Biochemist: How does a binder cover a greasy patch bordered by charged side chains that like to stay in water?

Structural biologist: That is the problem posed by this site on translation initiation factor 3, from a hydrothermal vent metagenome. The structures and binding effects here are predictions, so experiments might disagree.

Biochemist: The target sequence is: MDYGKYKYQMSKKAHEAKKKQTVILVKEVKFRTRTDEHDFQFKLRNIKRFLGQGNKVKAAVFFRGREITHPEIGRVMLDRVIEDTKDIAVIEQMTKFEGRNMILILAPDAAIMSAVAKEKEAGHNKQVKEEKETPDKQIKEEKEGTV

Our starting minibinder, the first template, is: NRAARRRLIRRLRREGRRHIRILAEFLASTLPGISESQIRSLERRAMRQGERHIRRIARAANPEQIGNPSNLSEQLRRELREEFLREFRRRFGQ

Here is the predicted structure of the unmutated complex.
């Protein structure tokens, strides 16, 4: 009886199952109280990109020296982040101080991410089918979705 | 007070287009297989369907809400998000 073949097949199955696991990371995006508008928009774009990857985002405003006496600056900044991501994210942790950092944690909106995940799966199968149907007005009567 | 109601409608339309644009841009960056044409079509369909929500909200608004429409703006945001997702699933959810 070929034990080595059995062992190889079991190892291969375990490897393939592990590759299908989804990993959720917490991506940190750092702000300063003096972050200008251009930099803010760049960081906001990154927040949206990380949310689109299915990751959580930790948005942190770091306060140096006397900046800590003006916490409203960080509050306003993170409130802008909340407002600009309200359509695509939910608040997992409300804005609060942790040491010299004001921290907000966002998670991707589950309904949008579920719809996106379904489309990514369907797009893979559909790409094969769509390559056959894309040329002009070729209307196929048969169901090609099975293959 | 028809003028005030017309101003509310214009505001809700402007806000609605902004919300739909944000959602569409998010999808475009997240789904690399979606073409610009498909995204614009999705935006147009969602906004076309969303017009019914805008008119219903504006028609039902009382004078206090017309003067301070923040709750109406939030209601519209929720309804347009659902409309956008419905259109997205219909177009791409196979």
């Amino acid at each position: 009886m070929d034990y080595g073949k059995y062992k190889y097949q079991m190892s291969k199955k375990a490897h393939e199952a592990k590759k299908k696991q989804t990993v959720i990371l917490v991506k940190e995006v750092k702000f300063r109280t003096r972050t200008d508008e251009h930099d803010f928009q760049f960081k906001l774009r990154n927040i949206k990109r990380f949310l689109g990857q299915g990751n959580k985002v930790k948005a942190a405003v770091f306060f140096r020296g006397r900046e800590i006496t003006h916490p409203e600056i960080g509050r306003v900044m993170l409130d802008r982040v909340i407002e600009d991501t309200k359509d695509i994210a939910v608040i997992e942790q409300m804005t609060k101080f942790e040491g010299r950092n004001m921290i907000l944690i966002l998670a991707p909106d589950a309904a949008i991410m579920s719809a996106v995940a379904k489309e990514k799966e369907a797009g893979h199968n559909k790409q094969v089918k769509e390559e056959k149907e894309t040329p002009d007005k070729q209307i196929k009567e048969e169901k090609e979705g099975t293959v | 007070n028809r003028a005030a109601r017309r101003r509310l409608i214009r505001r809700l339309r402007r806000e609605g287009r902004r919300h739909i644009r944000i959602l569409a841009e998010f999808l475009a960056s997240t789904l690399p297989g979606i073409s610009e044409s498909q995204i614009r079509s999705l935006e147009r369909r969602a906004m076309r369907q969303g017009e019914r929500h805008i008119r219903r909200i504006a028609r039902a608004a009382n004078p206090e809400q017309i003067g301070n429409p923040s709750n109406l703006s939030e209601q519209l945001r929720r309804e347009l998000r659902e409309e956008f997702l419905r259109e997205f699933r219909r177009r791409f959810g196979q």

Each variant makes substitutions in the template, the best design so far. What about T30V, in helix 1?

Structural biologist: Binder Thr30 rests against target Gly52 and Val116. The modelled interface is essentially unchanged. Valine keeps both contacts, suggesting that the hydroxyl is dispensable, but the template retains threonine.

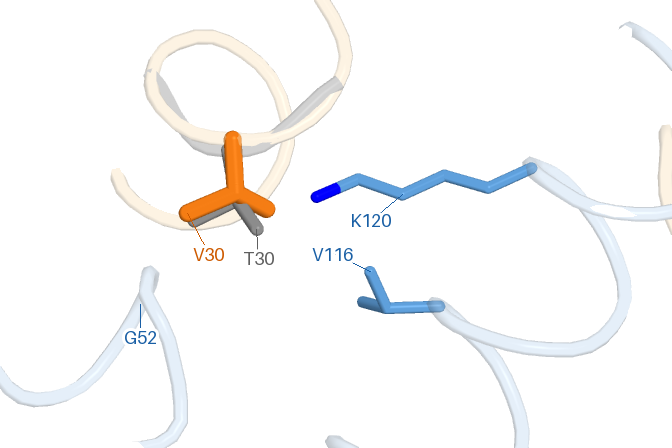
T30V near target Gly52, Val116 and Lys120, with the old side chain gray, the new orange and target residues blue. Throughout, dashed lines are the polar contacts of just the one model drawn; some don't hold up in repeat predictions, and the text doesn't count them.

Biochemist: And E74A, in helix 4?

Structural biologist: Binder Glu74 forms a salt bridge with target Lys86. The modelled interface deteriorates. No reliable binding arrangement emerges, probably because alanine cannot pair with that charge.

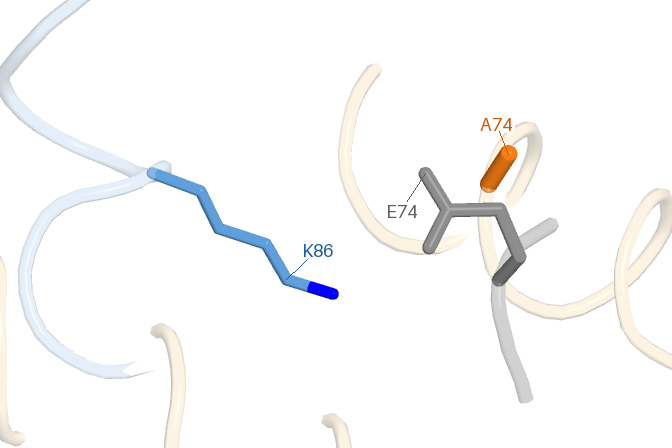
E74A beside target Lys86.

Biochemist: What does T30R do?

Structural biologist: It replaces the threonine against target Gly52 and Val116, and the modelled interface deteriorates. The binder's placement becomes uncertain; arginine may be too long and charged for this spot.

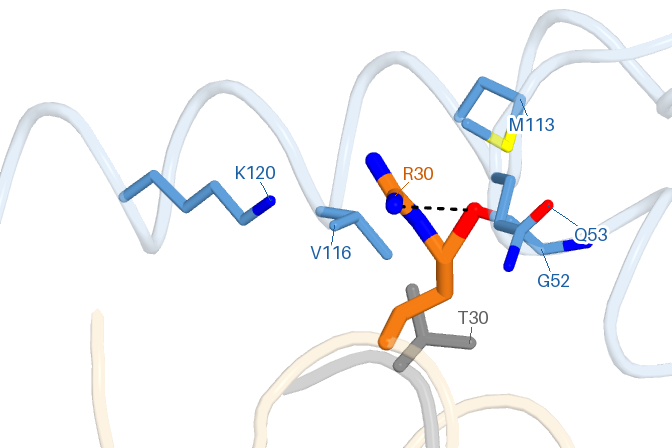
T30R near target Gly52, Val116 and Lys120.

Biochemist: How about H19R, in helix 1?

Structural biologist: Binder His19 touches and hydrogen-bonds to target Asp87. Here the modelled interface improves, and Arg19 enters the template. It forms salt bridges with target Glu83 and Asp87 and hydrogen-bonds to the Glu83 backbone, while binder Arg81 gains contact with Asp87. Longer reach and a dependable positive charge likely suit this acidic patch.

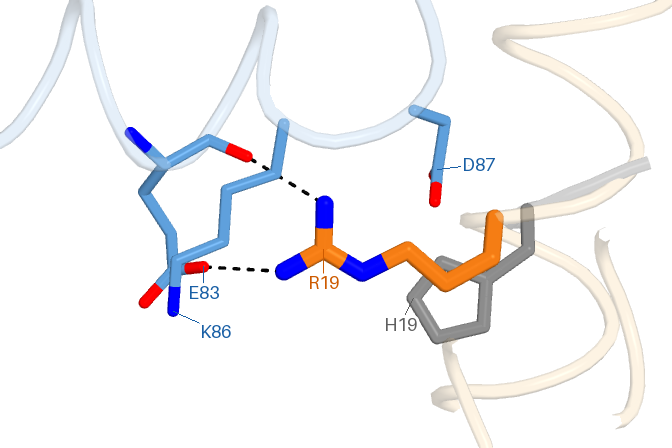
H19R beside target Glu83, Lys86 and Asp87.

Biochemist: And L27F with Q94A?

Structural biologist: Binder Leu27, in helix 1, grazes target Val116; the terminal Gln94 has no lasting contact. The modelled interface improves, so both substitutions carry forward. Phe27 lies against target Ile112 and Val116, and binder Phe26 exchanges target Met113 for Lys48. Fuller hydrophobic coverage is a plausible reason, though neither substitution is tested alone.

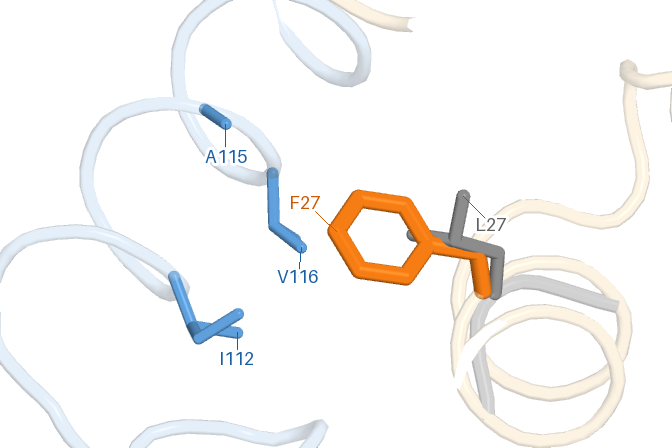
L27F near target Ile112 and Val116, with the old binder laid onto the new pose.

Biochemist: What about F27M with F92E?

Structural biologist: Binder Phe27 covers target Ile112 and Val116, and Phe92, in helix 4, touches target Glu119. The modelled interface holds level, and the template stands. Methionine keeps both contacts. Glu92 sits near the like-charged Glu119, a cost perhaps offset by binder Arg91's new salt bridge to that residue.

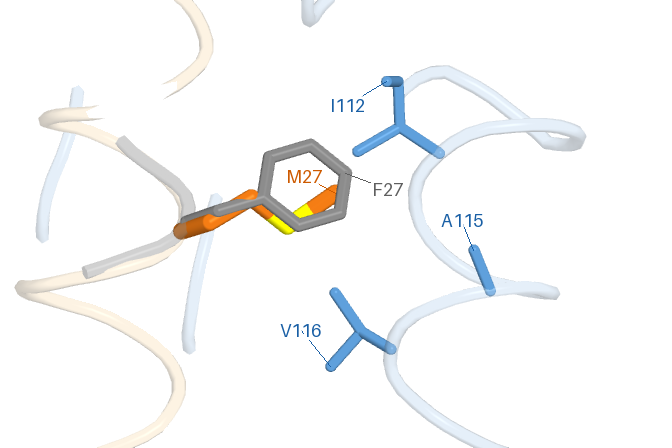
F27M beside target Ile112, Ala115 and Val116.

Biochemist: And T30S?

Structural biologist: The template's threonine still meets target Gly52 and Val116. With serine, the modelled interface deteriorates sharply. Ser30 keeps Val116 and hydrogen-bonds to the Gly52 backbone, but the binder shifts, its Phe26 returning from target Lys48 to Met113. Since valine is tolerated, a small branched shape seems to matter more than a hydroxyl.

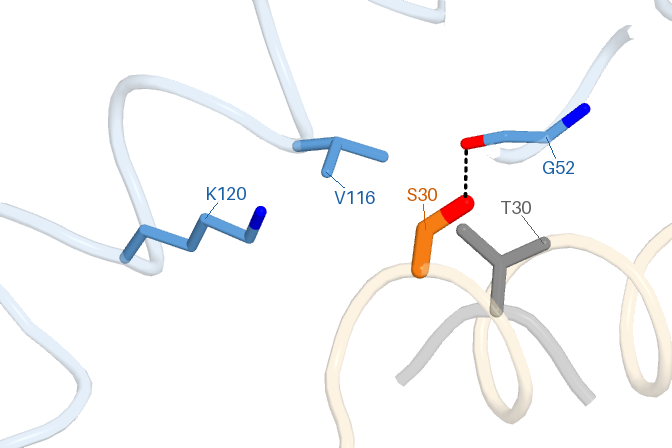
T30S near target Gly52, Val116 and Lys120.

Biochemist: What happens with R77K, in helix 4?

Structural biologist: Binder Arg77 lies against target Lys86, despite their like charges, and forms a salt bridge with target Asp87. The modelled interface deteriorates greatly. Lysine touches both but loses the bridge, and the binder moves, separating its Phe88 from target Ala115. Arginine's reach and broad tip may be needed.

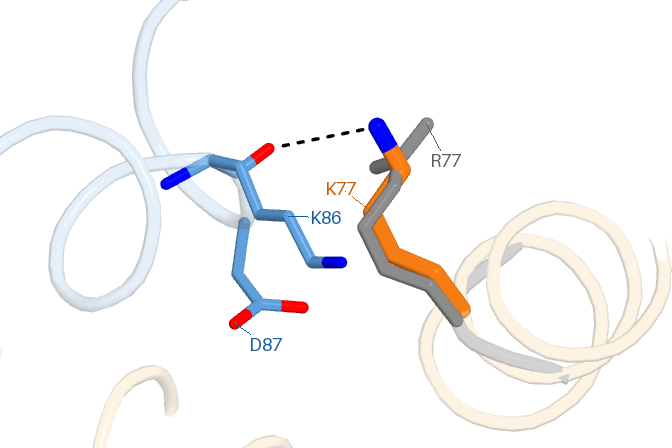
R77K near target Lys86 and Asp87, with the old binder laid onto the new pose.

Biochemist: And R81K, one turn along?

Structural biologist: Binder Arg81 touches target Asp87 and Ile112, hydrogen-bonds to the Asp87 backbone and pairs with target Asp109. The modelled interface improves, and this variant becomes the template. Lysine makes the same contacts, so they do not explain the gain.

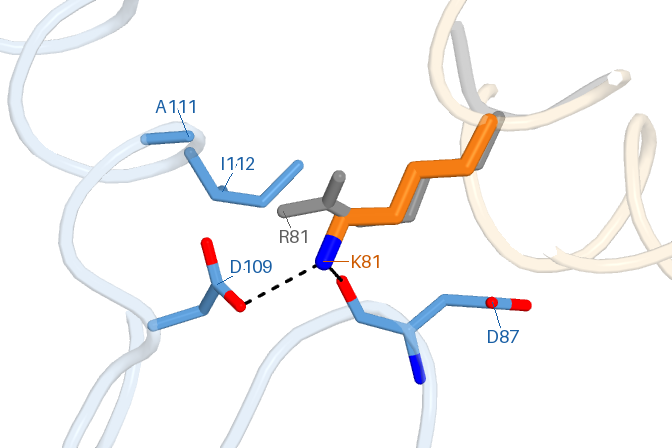
R81K among target Asp87, Asp109 and Ile112.

Biochemist: How does F26Y fare?

Structural biologist: Binder Phe26, in helix 1, nestles among target Lys48, Leu51, Gly52, Ile88 and Ile112. With tyrosine, the modelled interface deteriorates. It gains a hydrogen bond to the Gly52 backbone but loses Leu51, so accommodating the hydroxyl may compromise the ring's fit.

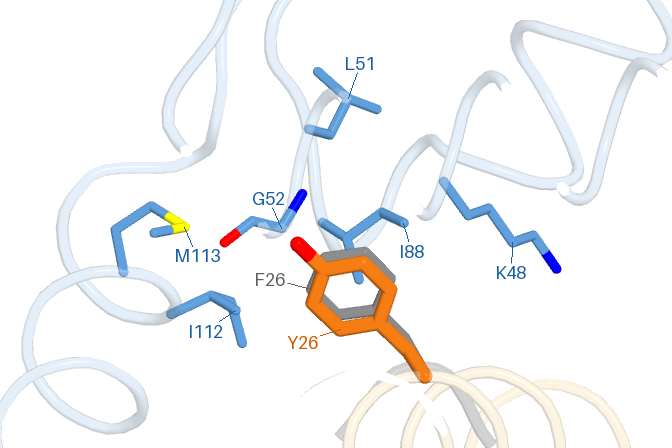
F26Y among target Lys48, Leu51, Gly52, Ile88 and Ile112.

Biochemist: And I22N, in the same helix?

Structural biologist: Binder Ile22 only brushes target Lys48 and Asp84. The modelled interface changes little, leaving the template alone. Asparagine finds no stable partner, binder Arg18 loses its bridge to target Asp84, and binder Phe26 loses target Leu51. Those contacts seem expendable here, so losing Leu51 may not fully explain the tyrosine result.

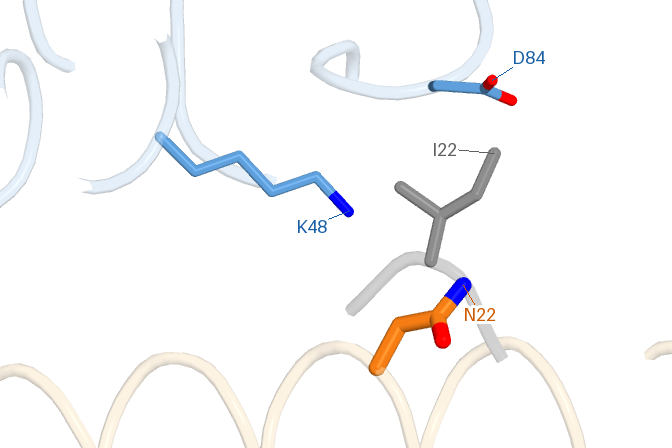
I22N near target Lys48 and Asp84.

Biochemist: What about I22L with F26W?

Structural biologist: These replace that lightly engaged isoleucine and the ring in the target pocket around Ile88. The modelled interface is about as good, and neither is kept. Leu22 skims target Lys48. Trp26 loses target Leu51 but adds Val116 and a hydrogen bond to the Lys48 backbone, while binder Thr30 loses Val116. The gains and losses may cancel.

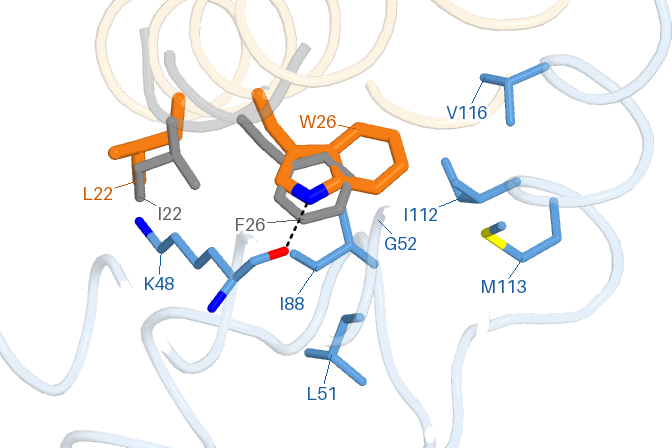
F26W and I22L near target Lys48, Ile88, Ile112 and Val116.

Biochemist: And N62S?

Structural biologist: Binder Asn62 occupies a loop with no persistent target contact. The modelled interface stays much the same, and the template keeps asparagine. Serine also appears too distant to matter.

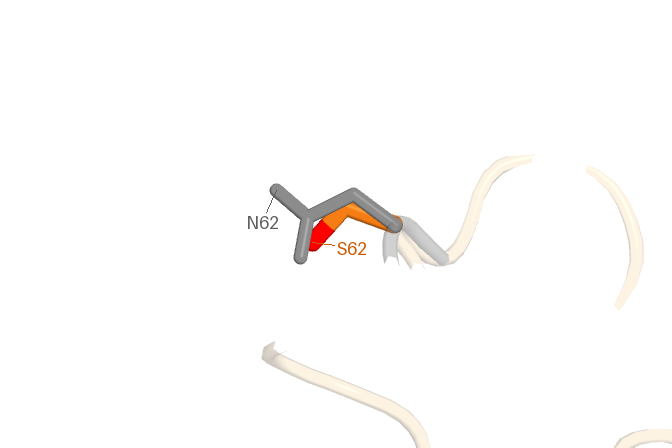
N62S, with no target residue close enough to be drawn.

Biochemist: What about R19E with L31F?

Structural biologist: Binder Arg19 pairs with target Glu83 and Asp87; Leu31, in the loop after helix 1, touches target Val116, Glu119 and Lys120. The modelled interface deteriorates severely, with no dependable placement. Glutamate may be repelled by the acids, and phenylalanine may crowd its neighbours, but their effects cannot be separated.

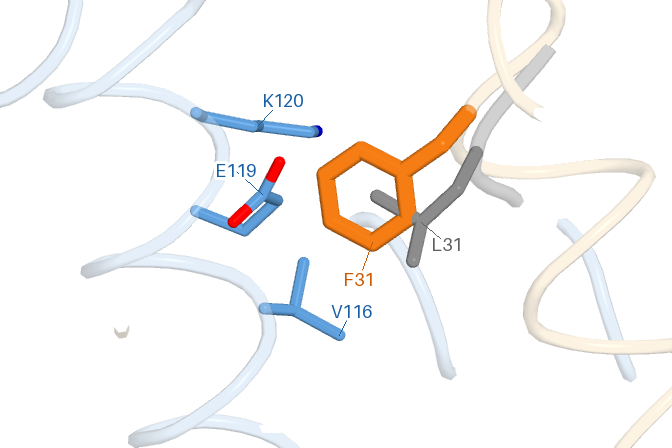
L31F beside target Val116, Glu119 and Lys120.

Biochemist: And R77Y?

Structural biologist: Binder Arg77 contacts target Lys86 and bridges to Asp87. This variant's modelled interface deteriorates greatly, leaving its docking uncertain. As with lysine, loss of the bridge is a likely cause, since tyrosine has no positive charge.

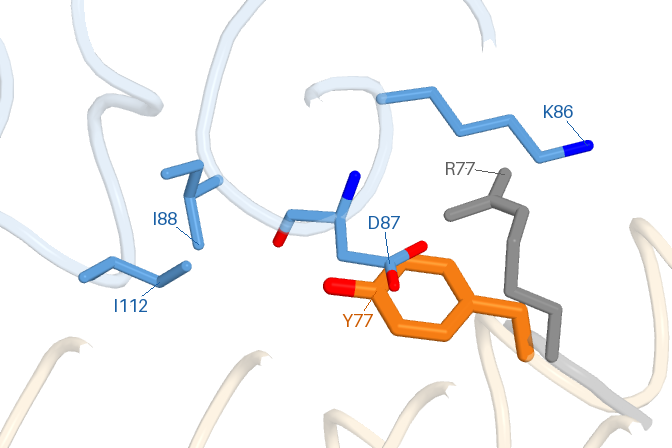
R77Y near target Lys86, Asp87, Ile88 and Ile112.

Biochemist: What does F26L do?

Structural biologist: The template's ring spans target Lys48, Leu51, Gly52, Ile88 and Ile112. The modelled interface deteriorates steeply. Leucine reaches only Gly52 and Ile88, and binder Thr30 loses Gly52. Hydrophobicity alone seems insufficient without a broad aromatic surface.

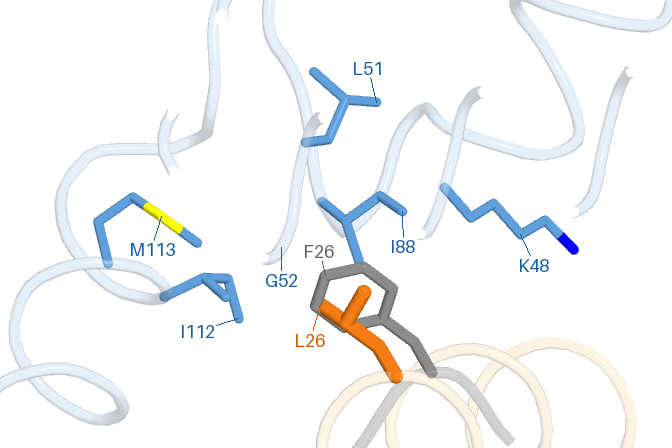
F26L among target Lys48, Leu51, Gly52, Ile88 and Ile112.

Biochemist: And K81L?

Structural biologist: Binder Lys81 links target Asp109 and the Asp87 backbone while touching Ile112. With leucine, the modelled interface deteriorates by a wide margin. Of those partners only Ile112 remains, and binder Phe88 loses target Ala115. A new hydrogen bond from binder Arg77 to the target Lys86 backbone apparently cannot replace the lost polar links.

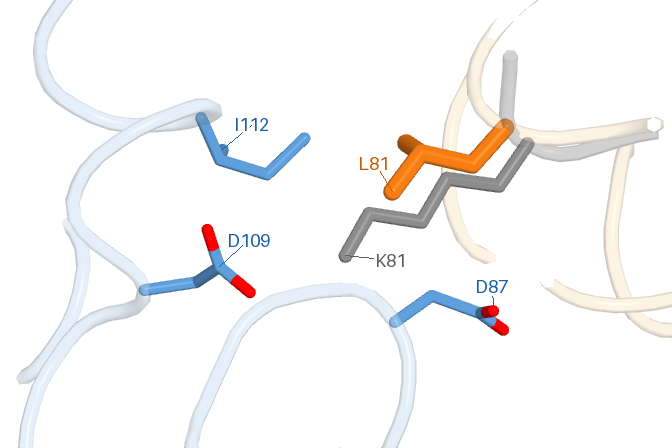
K81L among target Asp87, Asp109 and Ile112.

Biochemist: How about L31H with L85F?

Structural biologist: Binder Leu31 meets target Val116, Glu119 and Lys120, while Leu85, in helix 4, rests on target Ile112. The modelled interface deteriorates sharply, and no trustworthy arrangement appears. Histidine's polarity, phenylalanine's bulk or both could be responsible.

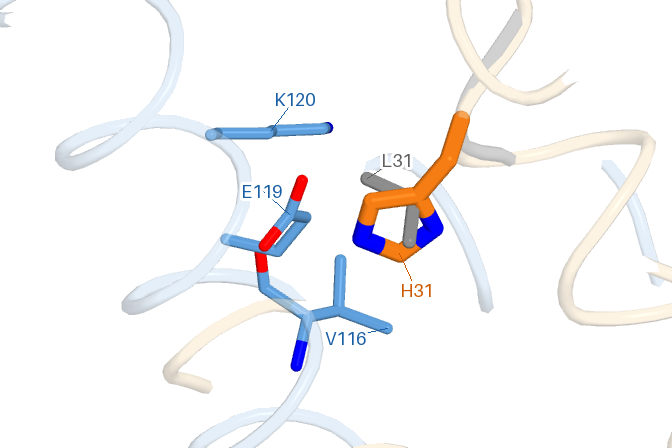
L31H near target Val116, Glu119 and Lys120, with the variant laid onto the earlier design's pose.

Biochemist: Which design comes out best?

Structural biologist: The one carrying H19R, L27F, R81K and Q94A. Its modelled interface improves greatly over the start and is predicted with confidence. Its sequence is: NRAARRRLIRRLRREGRRRIRILAEFFASTLPGISESQIRSLERRAMRQGERHIRRIARAANPEQIGNPSNLSEQLRRELKEEFLREFRRRFGA

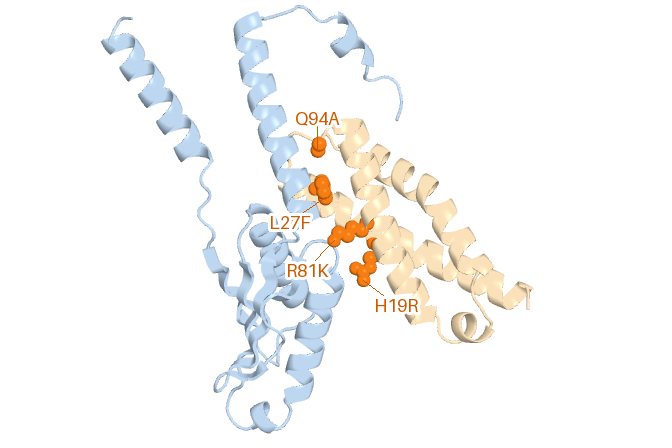
The final complex, with the target pale blue, the binder pale orange and side chains that differ from the start as orange spheres.

Biochemist: So what does this target want from a binder?

Structural biologist: The predictions favor a hydrophobic centre over target Ile88, Ile112 and Val116. On the binder, that means phenylalanine or perhaps tryptophan at 26, phenylalanine or perhaps methionine at 27, and threonine or valine at 30. Leucines at 31 and 85 look worth keeping, though the evidence comes only from paired substitutions.

Around that centre, they favor matched charges: binder Arg19 for target Glu83 and Asp87, Glu74 for target Lys86, Arg77 for target Asp87, and Lys81 for target Asp109. Arginine and lysine are not interchangeable, with arginine preferred at 77 and lysine at 81. The predictions argue against removing these charges, against leucine or tyrosine at 26, and against serine or arginine at 30.